# An antibody Fv against a staphylococcal DUF2922 protein

The starting design was an antibody Fv of 226 residues, set against a DUF2922 domain-containing protein from Staphylococcus auricularis. Every structure and effect described here was computed, and none was measured. Residues are numbered sequentially along each chain shown, not by an antibody convention.

Target: MNQTLELIFTDHTNKQIKLSLPNIITVPSETVVRDNMKALLDLDILRPTSGIPSRIHSAQLISKTTQTIFTYQPAHA

Starting design: VH: QVQLVQSGAEVKKPGSSVKVSCKASGGTFGKHLISWVRQAPGQGLEWMGGIVPKVDLPNYAQKFQGRVTITADESTSTAYMELSSLRSEDTAVYYCARGEGLQSALDFWGQGTLVTVSS VL: DIQMTQSPSSLSASVGDRVTITCRASQSISSYLNWYQQKPGKAPKLLIYAASKLQSGVPSRFSGSGSGTDFTLTISSLQPEDFATYYCQQYDEFPLTFGQGTKVEIK

In silico complex, binder last:
Amino acid sequence: MNQTLELIFTDHTNKQIKLSLPNIITVPSETVVRDNMKALLDLDILRPTSGIPSRIHSAQLISKTTQTIFTYQPAHA
Amino acid sequence: QVQLVQSGAEVKKPGSSVKVSCKASGGTFGKHLISWVRQAPGQGLEWMGGIVPKVDLPNYAQKFQGRVTITADESTSTAYMELSSLRSEDTAVYYCARGEGLQSALDFWGQGTLVTVSS
Amino acid sequence: DIQMTQSPSSLSASVGDRVTITCRASQSISSYLNWYQQKPGKAPKLLIYAASKLQSGVPSRFSGSGSGTDFTLTISSLQPEDFATYYCQQYDEFPLTFGQGTKVEIK
């Protein structure tokens, strides 16, 4: 099962900027995630279309599941 | 001035592993996304994964997850791609490529490494 | 994953022709699109980045346009050295993905 690691930064106006890393099998520790988010900021290599990230905000591990509640059934003949 | 020089062609048996190197020169190494892209004979380009050497969060395409490992060694300015459990359909030319930073075009490419998987 | 679909898969053209290749993304990628040229036995070469910006050293007969989901590479007057395979590639999100390629052949 693959998960997505979402790294959330903010710019100087507190607008959120997201970097998504899909297909994660092994969840990194908080320390690893924080250290690498700091490295991303310090290296100044994040160039989103909006805002310039300046601060670490949060990180989330996203898993998606689907449960079908109902599906259209044609009338029984 | 940036040049990417890859290791030589390899012939491998099914079930084995291959590790291809990509040595960078002529610029900074640690802050640029190094991508691995393969091309089977007569087919298109396929991104396998990438790493920023100073950011220990490599990312892989779903198709290769579990079989590919991408690493980098800053002391030698060399990136590596290892593909395990080789099959005949893994026969391809493997390229390393990089751009500036994380979200950029791949403007520097290695010469390619032919990996042939046959019994 | 963002799927990139190129059209046509191949085309034949004469020197001097205007050639248009399209690329469609399965979701908006803003302008995060590159175009590459590849000749047989060689690594791809970057032509256009950010949908419309010409890479240094690339002739001005190459141009790119589009944003969102629909993108176009145009060669205004095809030259003998332009017979190659062309790929689009999105870099808006991981995994990075390429179109399947468009082969431009001599008519």

The heavy chain made most of the contacts. Along the target's helix, heavy K31 and K54 rested on L43, heavy V55 lay against N36 and L40, and the backbone of heavy D56 hydrogen-bonded to N36. Heavy L57 bridged target N36 and L21. On the target's strand, light F94 covered L19, L21 and P22, while heavy N59, Y60 and Q65 formed hydrogen bonds at P22 and N23.

A target loop completed the site. Heavy V52 and L102 met its I45, with L102 also reaching target L19, and light Y32 lay by its R47 and T49. Each trial was compared with the baseline, meaning the best design up to that point.

## CDR-H2 and its neighbours

Trial 1 combined heavy K31W/V55T with light Y32K, and as a result predicted affinity fell sharply. The variant could not be placed reliably on the target, so its contacts were unknown. Threonine put a hydroxyl where valine had touched target L40, and tryptophan added bulk beside target L43. Lysine replaced a tyrosine that had bonded to the backbone of target R47, bringing a positive charge near that arginine. Any of these could have hurt.

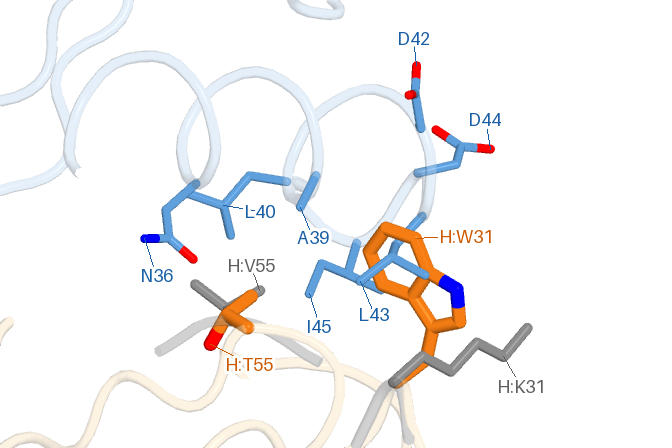
Heavy K31W/V55T laid onto the baseline pose near target N36, L40 and L43, with old side chains gray, new ones orange and target residues blue. Throughout, dashed lines are the polar contacts of just the one model drawn; a bond that most other predictions lack is treated as absent in the text.

Trial 2 paired heavy L57V/L102V with light F94Y, and the computed verdict was strongly destabilizing for binding. No dependable pose emerged. All three original side chains had touched target L19 or L21. Valine is a carbon shorter than leucine and tyrosine adds a polar hydroxyl, so the variant may have covered this hydrophobic strand less well.

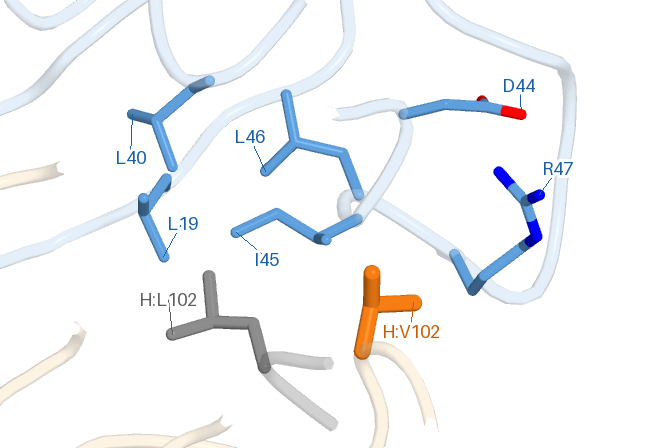
Heavy L102V laid onto the baseline pose among target L19, L40, I45 and L46.

In silico, heavy L57A/N59K/G101N in trial 3 lowered affinity greatly. Its position on the target was uncertain. Alanine removed most of the side chain that had spanned target L21 and N36, and the long, charged lysine was an unlikely substitute for asparagine's bond to the target P22 backbone. Heavy G101 had only grazed target I45, a nonpolar neighbour with little to offer an asparagine.

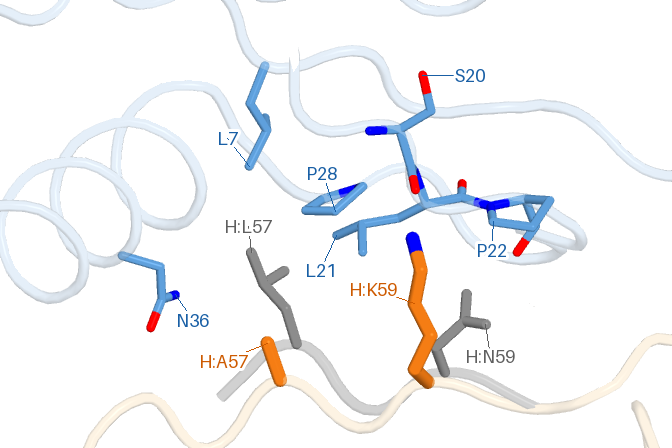
Heavy L57A/N59K laid onto the baseline pose beside target L21, P22 and N36.

The sequence in trial 4, containing heavy L57I and light Y32T, was predicted to bind more loosely. The drop was clear, though smaller than in the earlier trials, and the pose was again unresolved. Isoleucine keeps leucine's size but branches nearer the backbone, which may have fitted poorly between target L21 and N36. Threonine probably lacked the tyrosine's reach toward target R47 and T49.

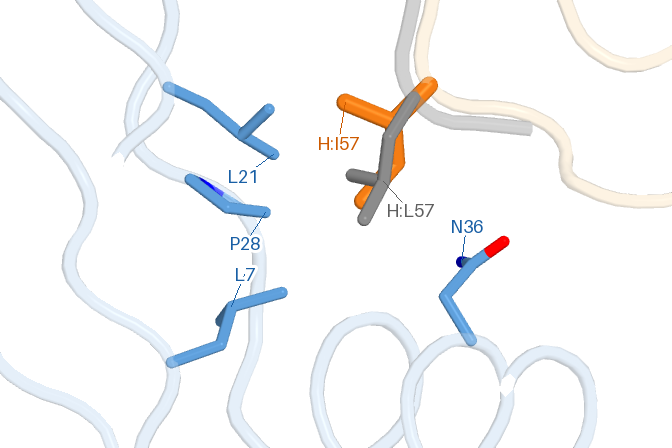
Heavy L57I with target L7, L21, P28 and N36.

## The heavy loops around target N36 and I45

With heavy V52I/E100G/G101L in trial 5, modelled affinity dropped steeply. There was no trustworthy complex to inspect. Isoleucine and leucine both added bulk beside target I45, which heavy V52 had already touched, so crowding was one possibility. Heavy E100 had made no lasting contact, but replacing it with glycine could have changed the shape or flexibility of CDR-H3.

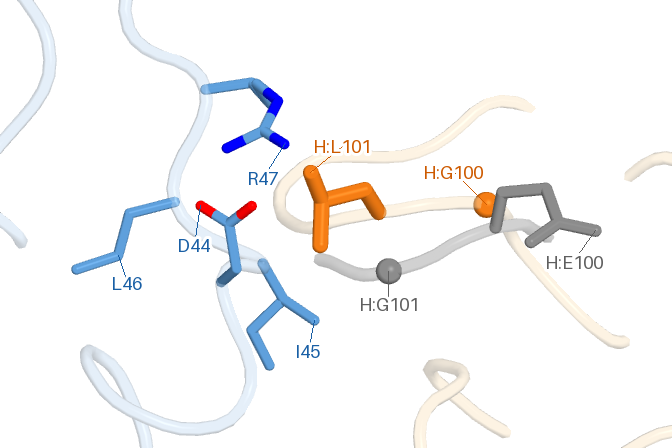
Heavy E100G/G101L laid onto the baseline pose next to target D44, I45, L46 and R47.

Trial 6, heavy D56S/L57V with light S30N, was computed to be highly destabilizing for binding. No binding mode was settled. Heavy D56 had bonded to target N36 through its backbone, which serine could in principle also do, and light S30 had merely brushed target T49. That left the shortened heavy 57 as a natural suspect. Every variant that replaced this leucine had fared worse, although none had changed it alone.

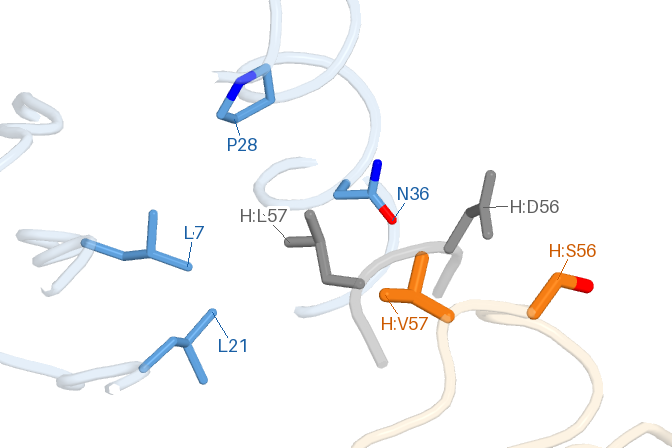
Heavy D56S/L57V beside target L21, P28 and N36.

Heavy D56R/L102F, in trial 7, was expected to weaken binding considerably. The model found no convincing placement. Arginine reversed the charge and lengthened the side chain next to target N36. Phenylalanine kept heavy 102 hydrophobic, but a rigid ring may not fit where leucine had nestled between target L19 and I45.

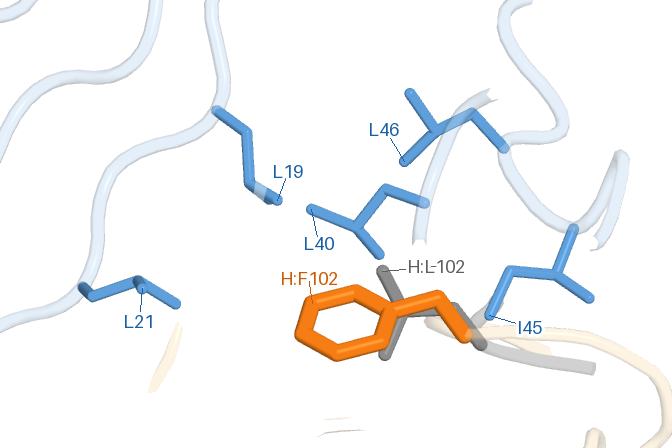
Heavy L102F among target L19, L21, L40, I45 and L46.

The trial 8 sequence, carrying heavy V52I/V55L, bound far more loosely in the prediction. Each replacement added just one carbon, at positions that had faced target I45 and target N36 and L40 respectively, yet no reliable pose remained. The old contacts did not explain so large a loss. V52I had also been present in trial 5, and leucine gave up valine's branching next to the backbone, so either could have been responsible.

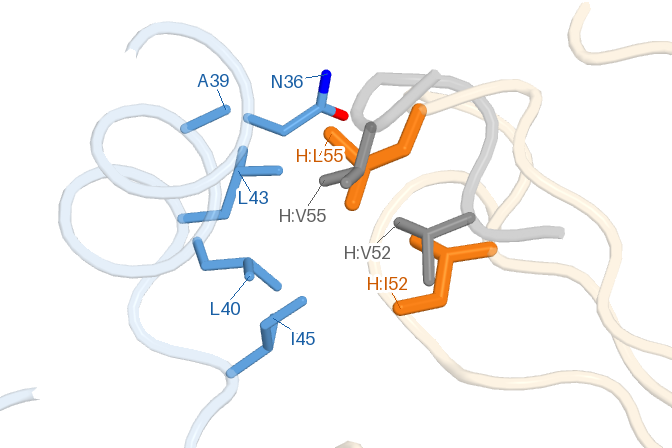
Heavy V52I/V55L against target N36, A39, L40, L43 and I45.

## CDR-L3 and CDR-H3 along the strand and loop

Trial 9 introduced heavy V55Q and light F94Y, and predicted affinity decreased sharply. The arrangement of the complex was left in doubt. Both replacements brought polar groups to largely nonpolar contacts, an amide near target L40 and a hydroxyl near target L19, L21 and P22. Burying such groups without a hydrogen-bond partner is costly, which may account for the result.

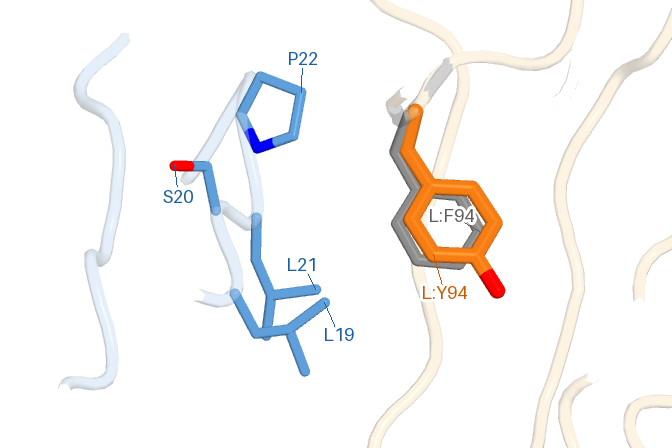
Light F94Y laid onto the baseline pose over target L19, S20, L21 and P22.

For heavy G101V/A105P in trial 10, the computed verdict was stabilizing for binding, and this variant became the baseline. Where glycine had hardly reached target I45, valine lay against both I45 and R47. The neighbouring heavy L102 gained a backbone-to-backbone hydrogen bond with target I45. Heavy 105 made no persistent contact as either alanine or proline.

Valine and proline both restrict the backbone, so they may have held CDR-H3 in a shape suited to the target loop while valine filled a gap. Their separate contributions were unknown. The earlier variants with asparagine or leucine at heavy 101 had lost ground, so simply adding a side chain there had been no guarantee.

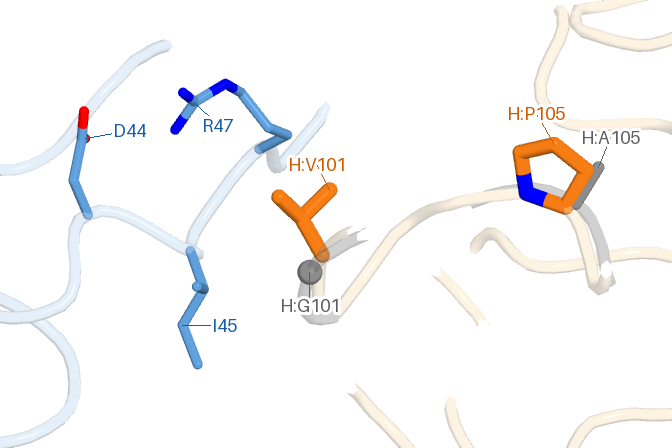
Heavy G101V/A105P with target D44, I45 and R47.

In silico, trial 11, heavy K31Y/N59G with light F94L, cut affinity severely. It yielded no credible pose. Glycine removed the side chain that had bonded to the target P22 backbone, and leucine offered less surface than phenylalanine to target L19, L21 and P22, so the hold on the strand may have suffered twice. Tyrosine also placed a ring beside target L43, as tryptophan had in trial 1.

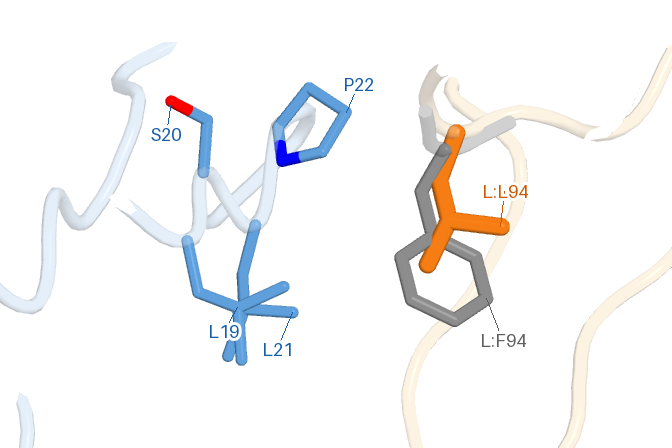
Light F94L laid onto the baseline pose at target L19, L21 and P22.

The sequence containing heavy V101I and light F94H, in trial 12, was predicted to bind much more loosely. Its contacts could not be established. Isoleucine may have overfilled the space valine occupied by target I45 and R47. Histidine kept a ring at light 94, but a smaller and more polar one, probably a poor match for the target's leucines and proline.

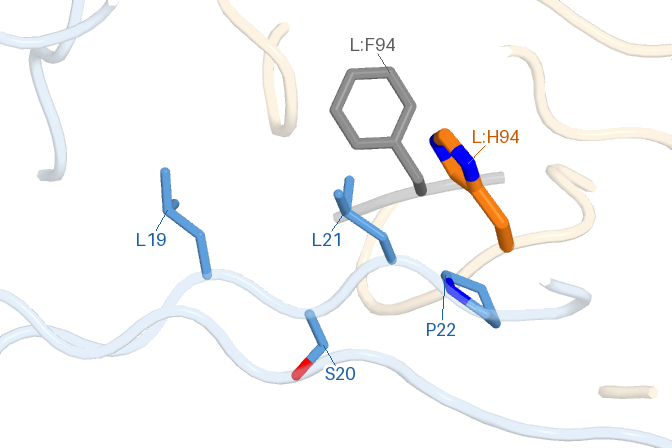
Light F94H facing target L19, S20, L21 and P22.

As a result of heavy K54T/D56T/L102W in trial 13, modelled affinity fell a long way. This time the contacts could be read. Heavy T54 still touched target L43, and heavy T56 added a hydrogen bond to target N36 while keeping the backbone one. Heavy W102 retained the leucine's contacts and spread over target L21, L40, I45 and L46. Heavy L57 also reached target P28, and heavy Q65 settled against target N23.

The losses lay elsewhere. Heavy N59 no longer bonded to target P22, heavy V101 came off target R47, and heavy Q103 lost the bond it had made to the R47 backbone in the baseline. One reading is that the large indole displaced the surrounding loops, though it was not tested alone. A residue can touch more of the target while the design as a whole gets worse.

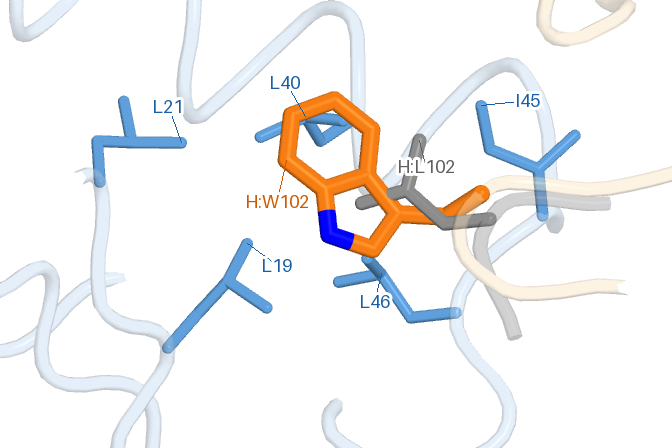
Heavy L102W surrounded by target L19, L21, L40, I45 and L46.

Trial 14, heavy L102Y/Q103V, was judged strongly destabilizing for binding in the computation. No firm pose was obtained. Tyrosine brought bulk and a hydroxyl to the nonpolar spot by target L19, while valine removed the glutamine that had lain along target R47 and bonded to its backbone. Variants with smaller and larger residues at heavy 102 had all done badly, suggesting a space that suited leucine.

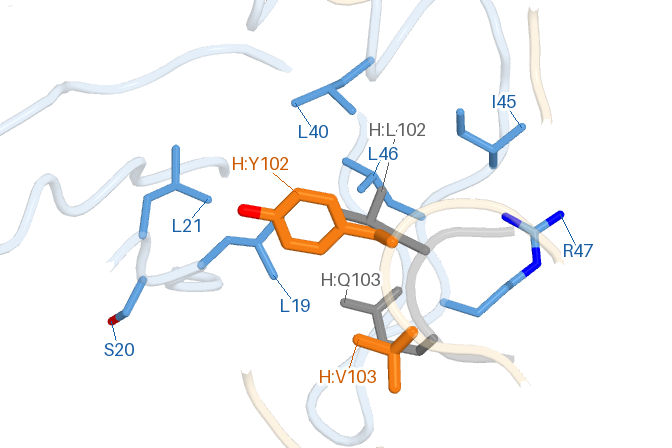
Heavy L102Y/Q103V near target L19, L21, I45 and R47.

## The outer contacts at target N36, R47 and T49

Trial 15 joined heavy D56H/Q103P to light F94Y, which was expected to lower affinity greatly. The variant could not be positioned with any certainty. Proline has neither a polar side chain nor a backbone NH, so it probably could not keep glutamine's bond to target R47. Histidine set a ring beside target N36, and tyrosine again brought a hydroxyl to the hydrophobic strand.

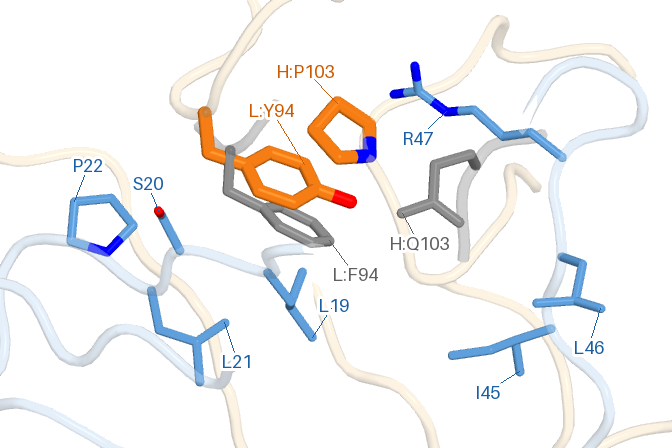
Heavy Q103P and light F94Y laid onto the baseline pose with target L19, L21, P22 and R47.

The trial 16 sequence, with heavy V55I/D56T and light Y32E, was predicted to bind more tightly and became the baseline. Heavy I55 kept valine's contacts with target N36 and L40 and extended to A39 and L43. Isoleucine is both nonpolar and branched next to the backbone, a combination that the threonine, leucine and glutamine tried there lacked. Heavy T56 added a hydrogen bond to target N36, and heavy L57 reached target P28, both as in trial 13.

Light E32 still touched target T49 but gave up the tyrosine's bonds to the backbones of target R47 and T49, so those bonds were evidently dispensable here. Attraction between the glutamate and target R47 was conceivable, but no salt bridge appeared. The gain could not be assigned to any one replacement.

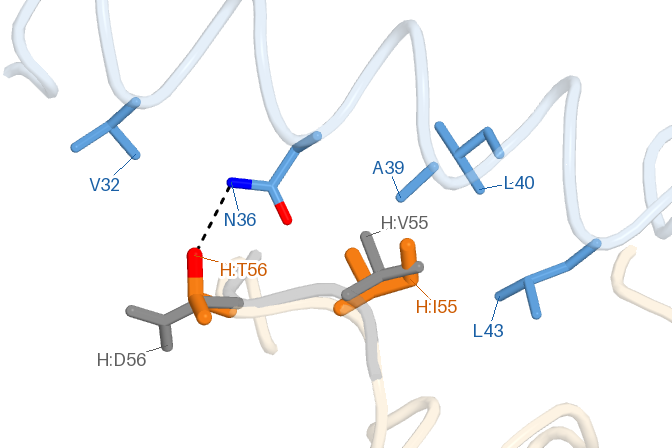
Heavy V55I/D56T along target V32, N36, A39, L40 and L43.

## The interface as a whole

The best design was that of trial 16, carrying heavy V55I/D56T/G101V/A105P and light Y32E. It was predicted to bind far better than the starting design, with a confidently modelled interface.

Final design: VH: QVQLVQSGAEVKKPGSSVKVSCKASGGTFGKHLISWVRQAPGQGLEWMGGIVPKITLPNYAQKFQGRVTITADESTSTAYMELSSLRSEDTAVYYCARGEVLQSPLDFWGQGTLVTVSS VL: DIQMTQSPSSLSASVGDRVTITCRASQSISSELNWYQQKPGKAPKLLIYAASKLQSGVPSRFSGSGSGTDFTLTISSLQPEDFATYYCQQYDEFPLTFGQGTKVEIK

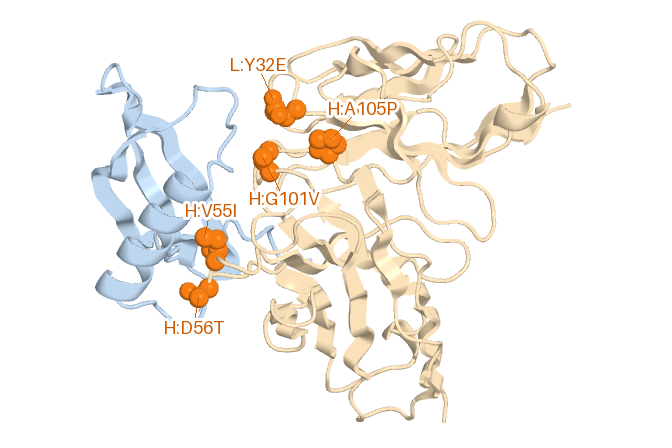
The final complex, with the target pale blue, the binder pale orange and side chains that differ from the start shown as orange spheres.

The predictions favored closely fitted nonpolar side chains over target L19, L21, L40, L43 and I45. That meant valine at heavy 52 and 101, isoleucine at heavy 55, leucine at heavy 57 and 102, and phenylalanine at light 94. Around this core they favored hydrogen bonds from heavy T56 to target N36, from heavy N59 to the target P22 backbone, and from heavy Q103 to the target R47 backbone. Proline at heavy 105 and glutamate at light 32 belonged to the preferred combination, though their own effects were unresolved.

The predictions disfavored variants with aromatic rings at heavy 31 or 102, shorter side chains at heavy 57 or 102, polar groups at heavy 55 or light 94, or loss of the amide at heavy 59 or 103. Because every trial changed several residues, these preferences are inferences from combinations. Together they point to a binder that fills small gaps along the target's helix and loop while leaving its hold on the strand undisturbed.